# Pairing a minibinder with a strand of cysteine dioxygenase

A tryptophan lies partway along a beta strand of this cysteine dioxygenase, from the Terrabacteria group, with valines and arginines to either side. That strand was the docking site for a 93-residue minibinder. The structures described here were computed, and every effect comes from a prediction of interface quality, with nothing measured.

Target: MCGQEIDGPPNGDEYVLDTPTVRSFVAGVRETVSRAGGPEEAVEELRPIFSELLADDAWLPEEYRAPVPGSGMGGGIGQWLLFRSAERDLSLFALVVPPGAATPVHDHLAWGLVGLYRGEQEETVYDAQAGAVGEGEGLDVRVWRTVKQGDFYPLLPPRDDVHRVRTTSSETSVSIHLLANDTGCVWRHSYDPETGDVSPFRSGYANRPCPPDVGR

Starting binder: VEFDDGDYTIIARRRDDSGTLRIYKYDGRVPLVELKVQSDDDGRVREIEFERTKDADGNEVRFPRSRIARIKADDIRNPDLRRILERVLRRLR

Predicted complex (target, then binder):
């Protein structure tokens, strides 16, 4: 909680990685979202520019591809903020997952796009509808998929929101995340897939603090 | 395409690299398992989507991971469907 490196909405957008590529991408996202009739249309219309970002092998510096020991997600998983909007209704970040490591089963509470920049992962999407959660029964698996470099998929709450990813490649995987919230700082949920138990969850960012008094 | 395989009746439809699979037991009218499966060009399974189905009373039936594991691949005689189901079961363990 020390230092004022990052300001909230009154101080404007926060470009942690401030490059023409990231600025152009964010501008394209905003233009597309302004025209879209909702999240489903937004994710479809964003596919070309998101695909182009994933295919560009030069824009993401090595520091944002590094694992982070002792992170809030465990397993050496790094979550590196690249951009977040002044209103905190849009963020771009890199998720770094060492070989064999897996995230918790977690939600996002916002729509978005997730794509593999390096390596390979498996994704398991769970059905965690309110009636099934916290009943002492395990979560049902709704989708299982492999995700290769260049592949991407949407997050669309509530049906496509709760998942776990695990790196299945021998090298560390890096995925790029565009989400319609300040994902690292939002209090959300983790789930025990065997029991359905729900816990508060906030992942944080390796390179930026979250505001005080945001937790619950 | 519909066929019997031991105690199971299997209804499968395949187009290019995707298919749907419904597996029934004891000639039931409600499937025990309903899956959508996609494969890449070399036949490797890339995605499995677990569909919900309804019981005879119209109530939604969920297929938790542990219940799917009880359907053994060896009980399915169709080699393509057995291969697909075996990969599904392996991935869920």
């Amino acid at each position: 909680m020390c230092g004022q490196e990052i300001d909230g909405p009154p101080n404007g957008d926060e470009y942690v990685l401030d490059t023409p590529t990231v600025r152009s991408f964010v501008a394209g996202v905003r233009e597309t979202v302004s025209r879209a009739g909702g999240p489903e249309e937004a994710v479809e219309e964003l596919r070309p520019i998101f695909s182009e970002l994933l295919a560009d092998d030069a824009w993401l510096p090595e520091e944002y591809r590094a694992p982070v020991p002792g992170s809030g997600m465990g397993g050496g998983i790094g979550q590196w903020l690249l951009f977040r909007s002044a209103e905190r209704d849009l963020s771009l970040f890199a998720l770094v997952v060492p070989p064999g490591a897996a995230t918790p089963v977690h939600d996002h509470l916002a729509w978005g796009l997730v794509g593999l920049y390096r390596g390979e992962q498996e994704e398991t999407v769970y059905d965690a509808q309110a009636g099934a959660v916290g009943e002492g029964e395990g979560l049902d698996v709704r989708v299982w998929r492999t995700v290769k470099q260049g592949d991407f998929y949407p997050l669309l709450p509530p049906r496509d929101d709760v998942h776990r990813v695990r790196t299945t490649s021998s090298e560390t995987s890096v995925s790029i995340h565009l989400l319609a919230n300040d994902t690292g700082c939002v209090w959300r949920h983790s789930y025990d897939p065997e029991t359905g138990d729900v816990s508060p969850f906030r992942s944080g960012y390796a390179n930026r603090p979250c505001p005080p008094d945001v937790g619950r | 395409v519909e066929f019997d395989d031991g105690d199971y009746t299997i209804i499968a439809r395949r187009r290019d690299d995707s298919g749907t699979l419904r597996i029934y037991k004891y000639d039931g009218r409600v499937p025990l398992v309903e899956l959508k499966v996609q494969s890449d060009d070399d036949g490797r399974v890339r995605e499995i989507e677990f569909e919900r189905t309804k019981d005879a009373d119209g109530n939604e039936v969920r297929f938790p991971r542990s219940r799917i594991a009880r359907i053994k691949a060896d009980d399915i005689r169709n080699p393509d469907l057995r291969r697909i189901l075996e990969r599904v079961l392996r991935r869920l363990r």

In the starting model, the binder's fifth strand ran along the target's strand, with backbone hydrogen bonds from binder R46, I48 and F50 to target T146, W144 and R142, respectively. Binder E47 and E49 pointed toward target V143 and nearby arginines, while I48 and the helical R91 lay against the tryptophan, W144. Each step altered the best design so far, the parent, and was compared with it.

## The paired strand and the helices

The first step was E47->D. The binder's glutamate had rested on target V143 and R145 and formed a salt bridge with the latter. There was reason to expect that the change made binding much weaker, and the parent stayed. The variant could not be placed on the target with confidence. Aspartate keeps the charge but is a methylene shorter, so reach probably mattered.

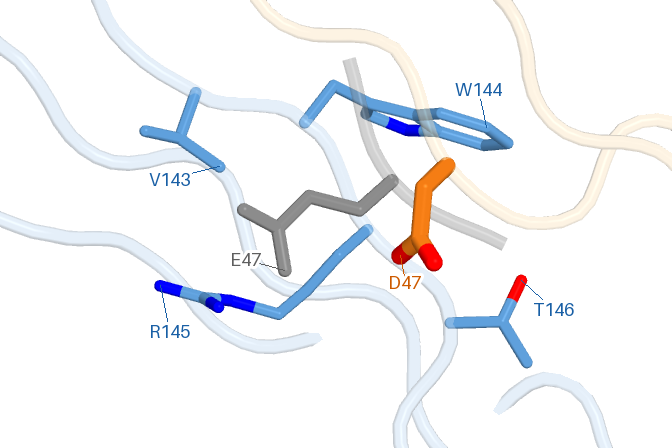
E47->D near target V143, W144, R145 and T146, with the old side chain gray, the new one orange and target residues blue. Throughout, dashed lines are the polar contacts of just the one model drawn; only those that persist from model to model count as bonds in the text.

Next came R91->A, in the binder's second helix, where the arginine had leaned on target W144. The predicted outcome for binding was essentially no change, and the arginine was retained. Alanine still touched the tryptophan, which suggested that the long side chain added little.

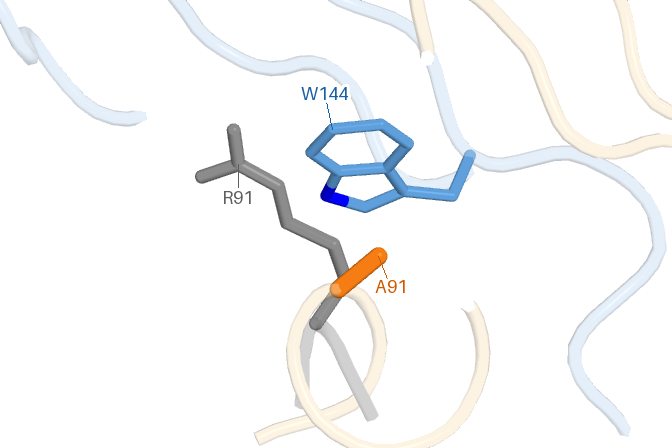
R91->A beside target W144.

Binder R70, in the first helix, had no lasting contact with the target. The computed outcome of R70->A for engagement was about the same as the parent's, so it was not adopted. The alanine made no contact either, consistent with a position outside the interface.

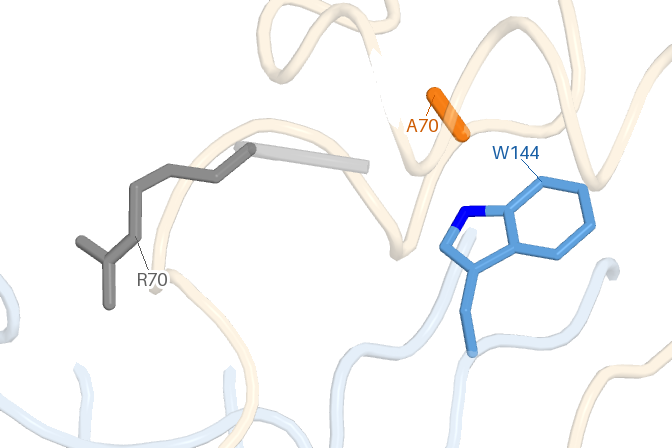
R70->A and target W144, with the old binder laid onto the new pose.

The following step combined I48->F/E60->L/E86->R. Binder I48 had both paired with the backbone of target W144 and packed against that residue, whereas E60 and E86, in another strand and the second helix, had no steady contacts. There was reason to expect stronger binding, and this variant became the parent. F48 kept the isoleucine's interactions, and L60 and R86 stayed clear of the target. Elsewhere, binder R62 came to rest on target A132, and binder P64 on target E137. An aromatic ring against the indole is an attractive explanation, but the changes arrived together and none can be credited alone.

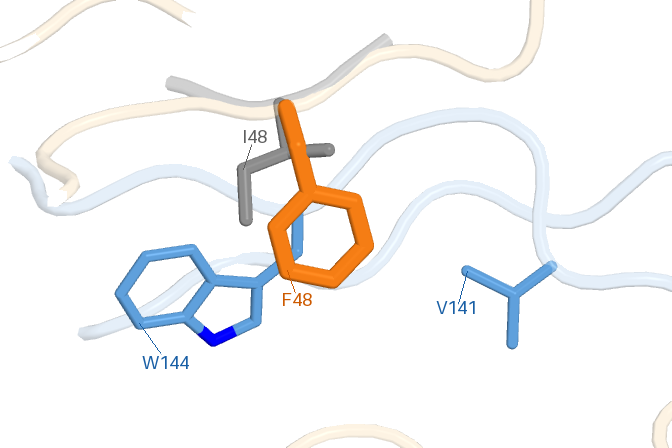
I48->F with target V141 and W144.

R91->A was then tried in this new background, where the arginine still lay on target W144. The modelled outcome for binding was an improvement, and the change was carried forward. A91 maintained the contact and binder R87 now reached the tryptophan too, although binder R62 no longer packed against target D140. Perhaps, with phenylalanine at 48, a smaller residue let the helix settle better around the indole. The same change had been neutral earlier, so its value seemed to depend on its surroundings.

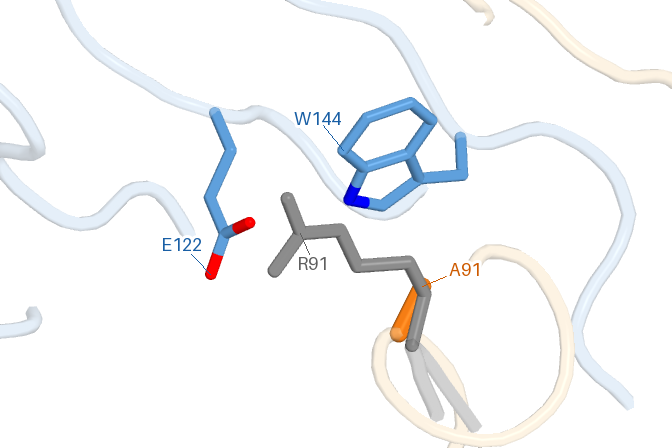
R91->A with target E122 and W144.

## An outlying loop and the strand's acidic face

D7->R reversed a charge in a binder loop that had no steady contact with the target. Its predicted outcome for engagement was a loss, and the aspartate stayed. The arginine also remained away from the target, so the contacts did not explain the result.

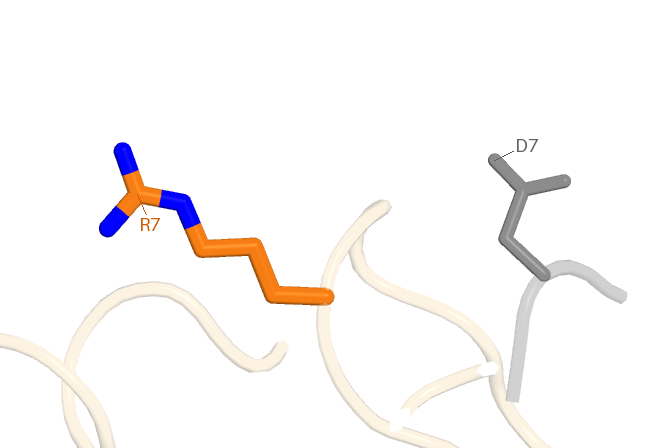
D7->R, with the old binder laid onto the new pose and no target residue close enough to draw.

Back on the paired strand, E49->L replaced a glutamate that had bridged to target R142 and lain against target V143. There was reason to expect far weaker binding, and the change was dropped. No reliable pose emerged. Leucine could in principle cover a valine, but it offers nothing to an arginine, so the charge pairing was probably the more important role.

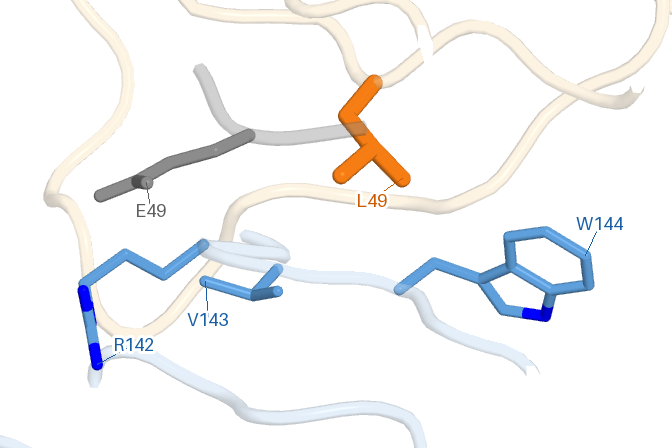
E49->L near target R142, V143 and W144, with the variant laid onto the earlier design's pose.

E47->D then returned in the current parent, whose glutamate still lay across target V143 and paired with R145. The computed outcome for binding was a decline, and glutamate was kept. This time there was a pose to inspect. D47 had left both partners, instead hydrogen bonding to target T146 and making packing contact and a salt bridge with K148, while binder R87 paired with target E122. These replacements apparently did not make up for what the longer side chain had provided.

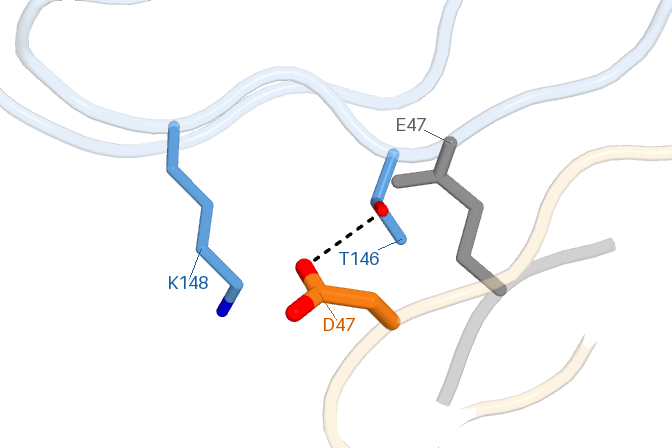
E47->D with target T146 and K148, the old binder laid onto the new pose.

## Around the tryptophan and its neighboring valine

F48->Y added a hydroxyl to the binder ring that lay against target W144, at a position whose backbone also paired with that residue. The predicted outcome for engagement was a large loss, leaving the parent in place. Tyrosine preserved both interactions, and binder R52 gained a salt bridge to target D140. However, binder F50 came away from target V141, and binder A91 from W144. The hydroxyl may have been too bulky or too polar for this spot, disturbing the packing around it.

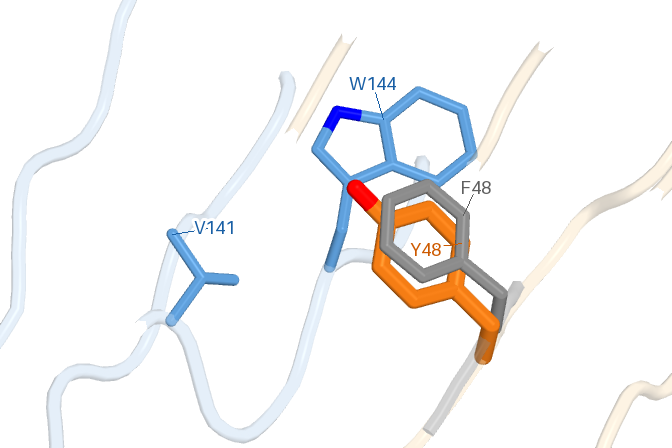
F48->Y with target V141 and W144.

F48->L exchanged the same ring on target W144 for a smaller aliphatic group. There was reason to expect much weaker binding, so phenylalanine stayed. Leucine retained the backbone pairing and touched the tryptophan, and binder D40 picked up a salt bridge to target K148. The contacts alone did not account for so large a drop. Taken with the tyrosine result, it suggested that the site preferred a broad, flat and wholly nonpolar side chain.

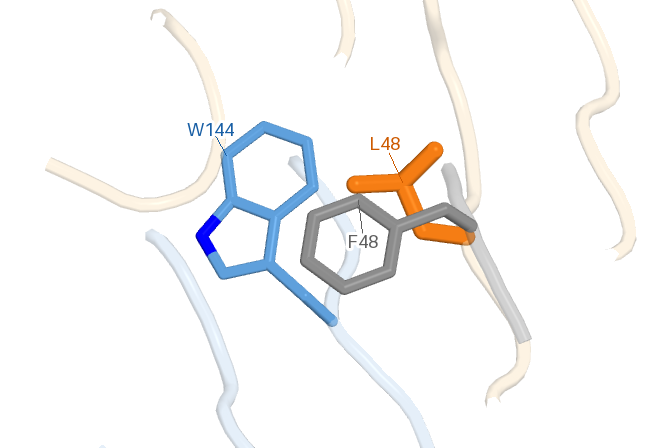
F48->L beside target W144.

Further along the strand came F50->I. This binder phenylalanine had packed against target V141 and R142, with a backbone hydrogen bond to R142. The modelled outcome for binding was an improvement, giving a new parent. I50 kept the hydrogen bond and the valine contact but no longer packed on the arginine, and binder R65 moved onto V141. Isoleucine is well suited to a beta strand, and its smaller size may have made room for R65.

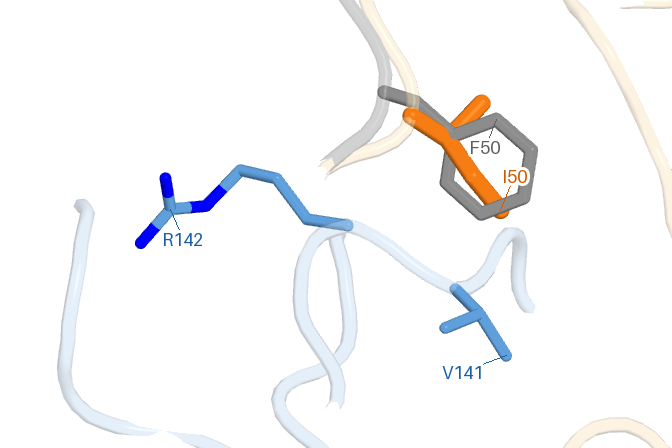
F50->I with target V141 and R142.

## The periphery and the arginine-facing stretch

Binder V30 sat in a loop without steady target contacts. The predicted outcome of V30->L for engagement was no real change, and valine was retained. Leucine likewise touched nothing on the target, as one might expect of a conservative swap away from the site.

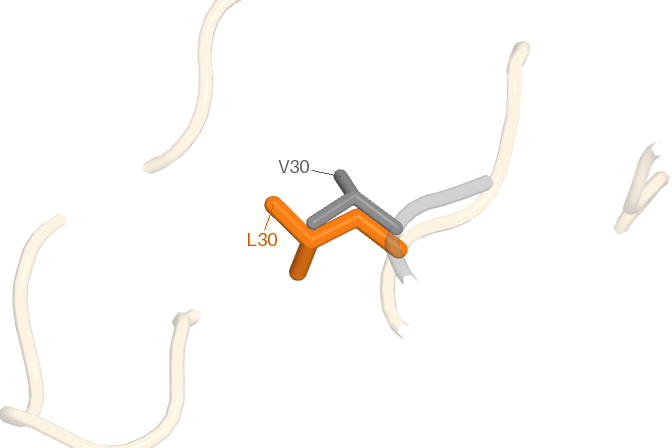
V30->L, with no target residue close enough to draw.

In E2->R/R46->H/N59->R, only binder R46 had been in steady contact, through backbone hydrogen bonding to target T146; E2 and N59 belonged to other strands. There was reason to expect that the combination weakened binding greatly, and it was discarded. The predicted placement was too uncertain to interpret, and the effect could not be assigned to any one change.

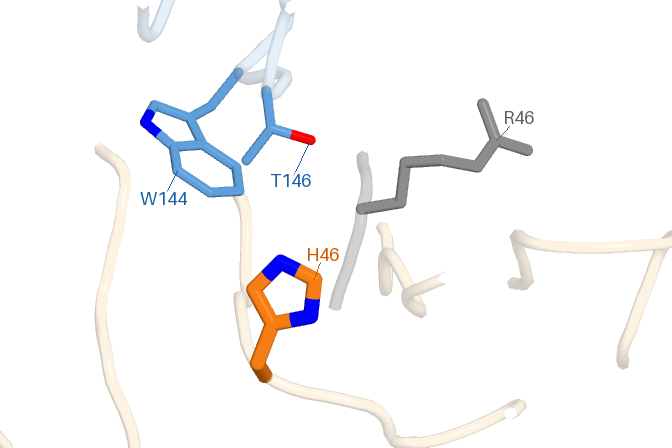
R46->H near target W144 and T146, with the variant laid onto the earlier design's pose.

A related set, R46->H/N59->R/R77->P, again replaced the binder's partner for target T146, along with N59 and the loop residue R77, neither of which had held a contact. The computed outcome for binding was a steep decline, and the parent stood. H46 preserved the hydrogen bonding, and R59 and P77 made no steady contacts, but the binder shifted. Its E47 lost target V143, its I50 lost target V141, and its R52 lost a salt bridge to target D127. Backbone pairing at 46 was apparently not enough to hold the pose, though which change disturbed it remained unclear.

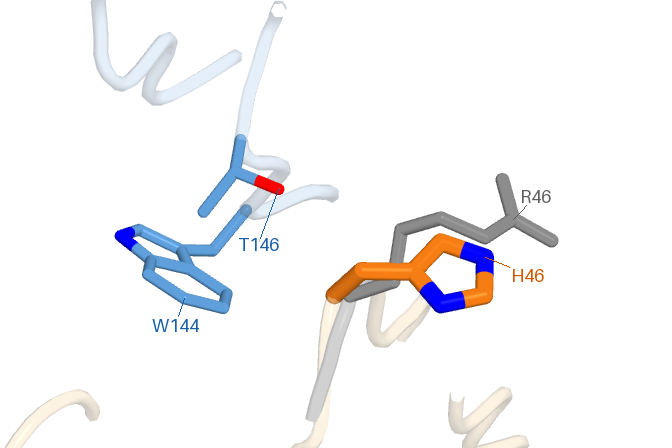
R46->H with target W144 and T146.

R13->F/E47->R/N59->R altered two binder strand positions with no steady contacts, together with the glutamate that lay on target V143 and bridged to R145. The predicted outcome for engagement was a large loss, and none of it was kept. F13 and R59 stayed off the target, while R47 still packed on V143 and R145 but put like charges side by side. The pose shifted, with binder R52 gaining packing and a salt bridge at target D140 and binder R65 leaving target V141. Repulsion was a plausible cause, though N59->R had also been in both preceding sets and was never tested alone.

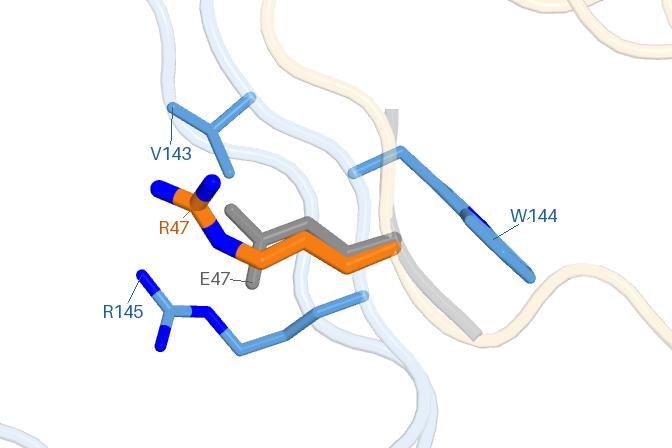
E47->R with target V143, W144 and R145.

E47->R was also made by itself, removing the same salt bridge to target R145 from the residue that covered V143. There was reason to expect far weaker binding, and glutamate remained. The new arginine kept the packing contacts but sat close to the positive charges of both target R142 and R145. This change was thus sufficient for a large predicted loss. With the aspartate results, it implied that position 47 needed both negative charge and length.

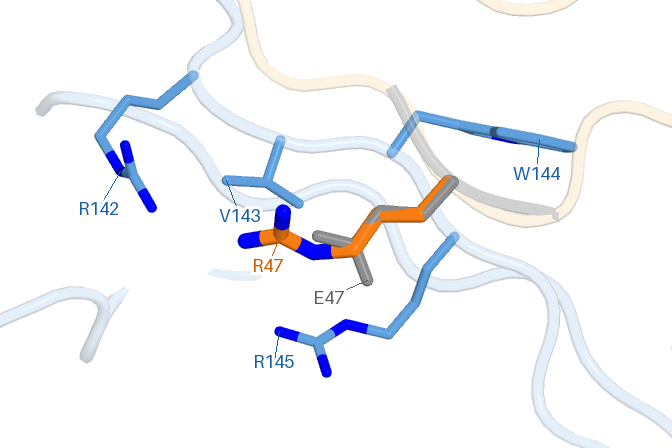
E47->R with target R142, V143, W144 and R145.

## The interface as a whole

The best design was the parent produced by F50->I, carrying I48->F/F50->I/E60->L/E86->R/R91->A relative to the start. Its interface was modelled with confidence, and it was predicted to bind far better than the starting binder.

Final binder: VEFDDGDYTIIARRRDDSGTLRIYKYDGRVPLVELKVQSDDDGRVREFEIERTKDADGNLVRFPRSRIARIKADDIRNPDLRRILRRVLRALR

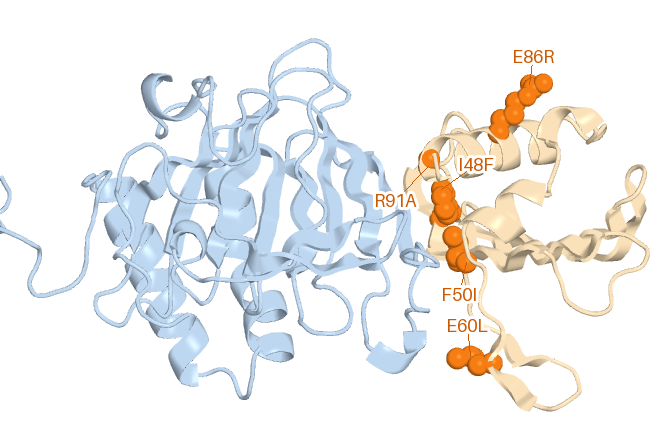
The final complex, with the target pale blue, the binder pale orange and side chains that differ from the start shown as orange spheres.

The predictions favored a binder strand paired, through the backbones of positions 46, 48 and 50, with target T146, W144 and R142. On one face they favored glutamates: E47 reaching target R145, and E49 reaching target R142 and R159, both lying over V143. On the other they favored a nonpolar fit, with F48 against target W144, backed by R87 and a small A91, and the compact I50 joining R65 and L92 around target V141. Binder arginines also paired with acidic target loops, R52 with D127, R62 with E137 and D140, and R65 with E194, although these were never changed directly.

The predictions argued against shortening the glutamate at 47 or reversing its charge, replacing the acid at 49 with leucine, and putting tyrosine or leucine at 48. They also gave reason for caution with added arginines away from the site, although only D7->R was tested alone. Above all, they favored keeping the glutamate pairings and the close fit around the tryptophan, since new salt bridges elsewhere did not compensate when either was disturbed.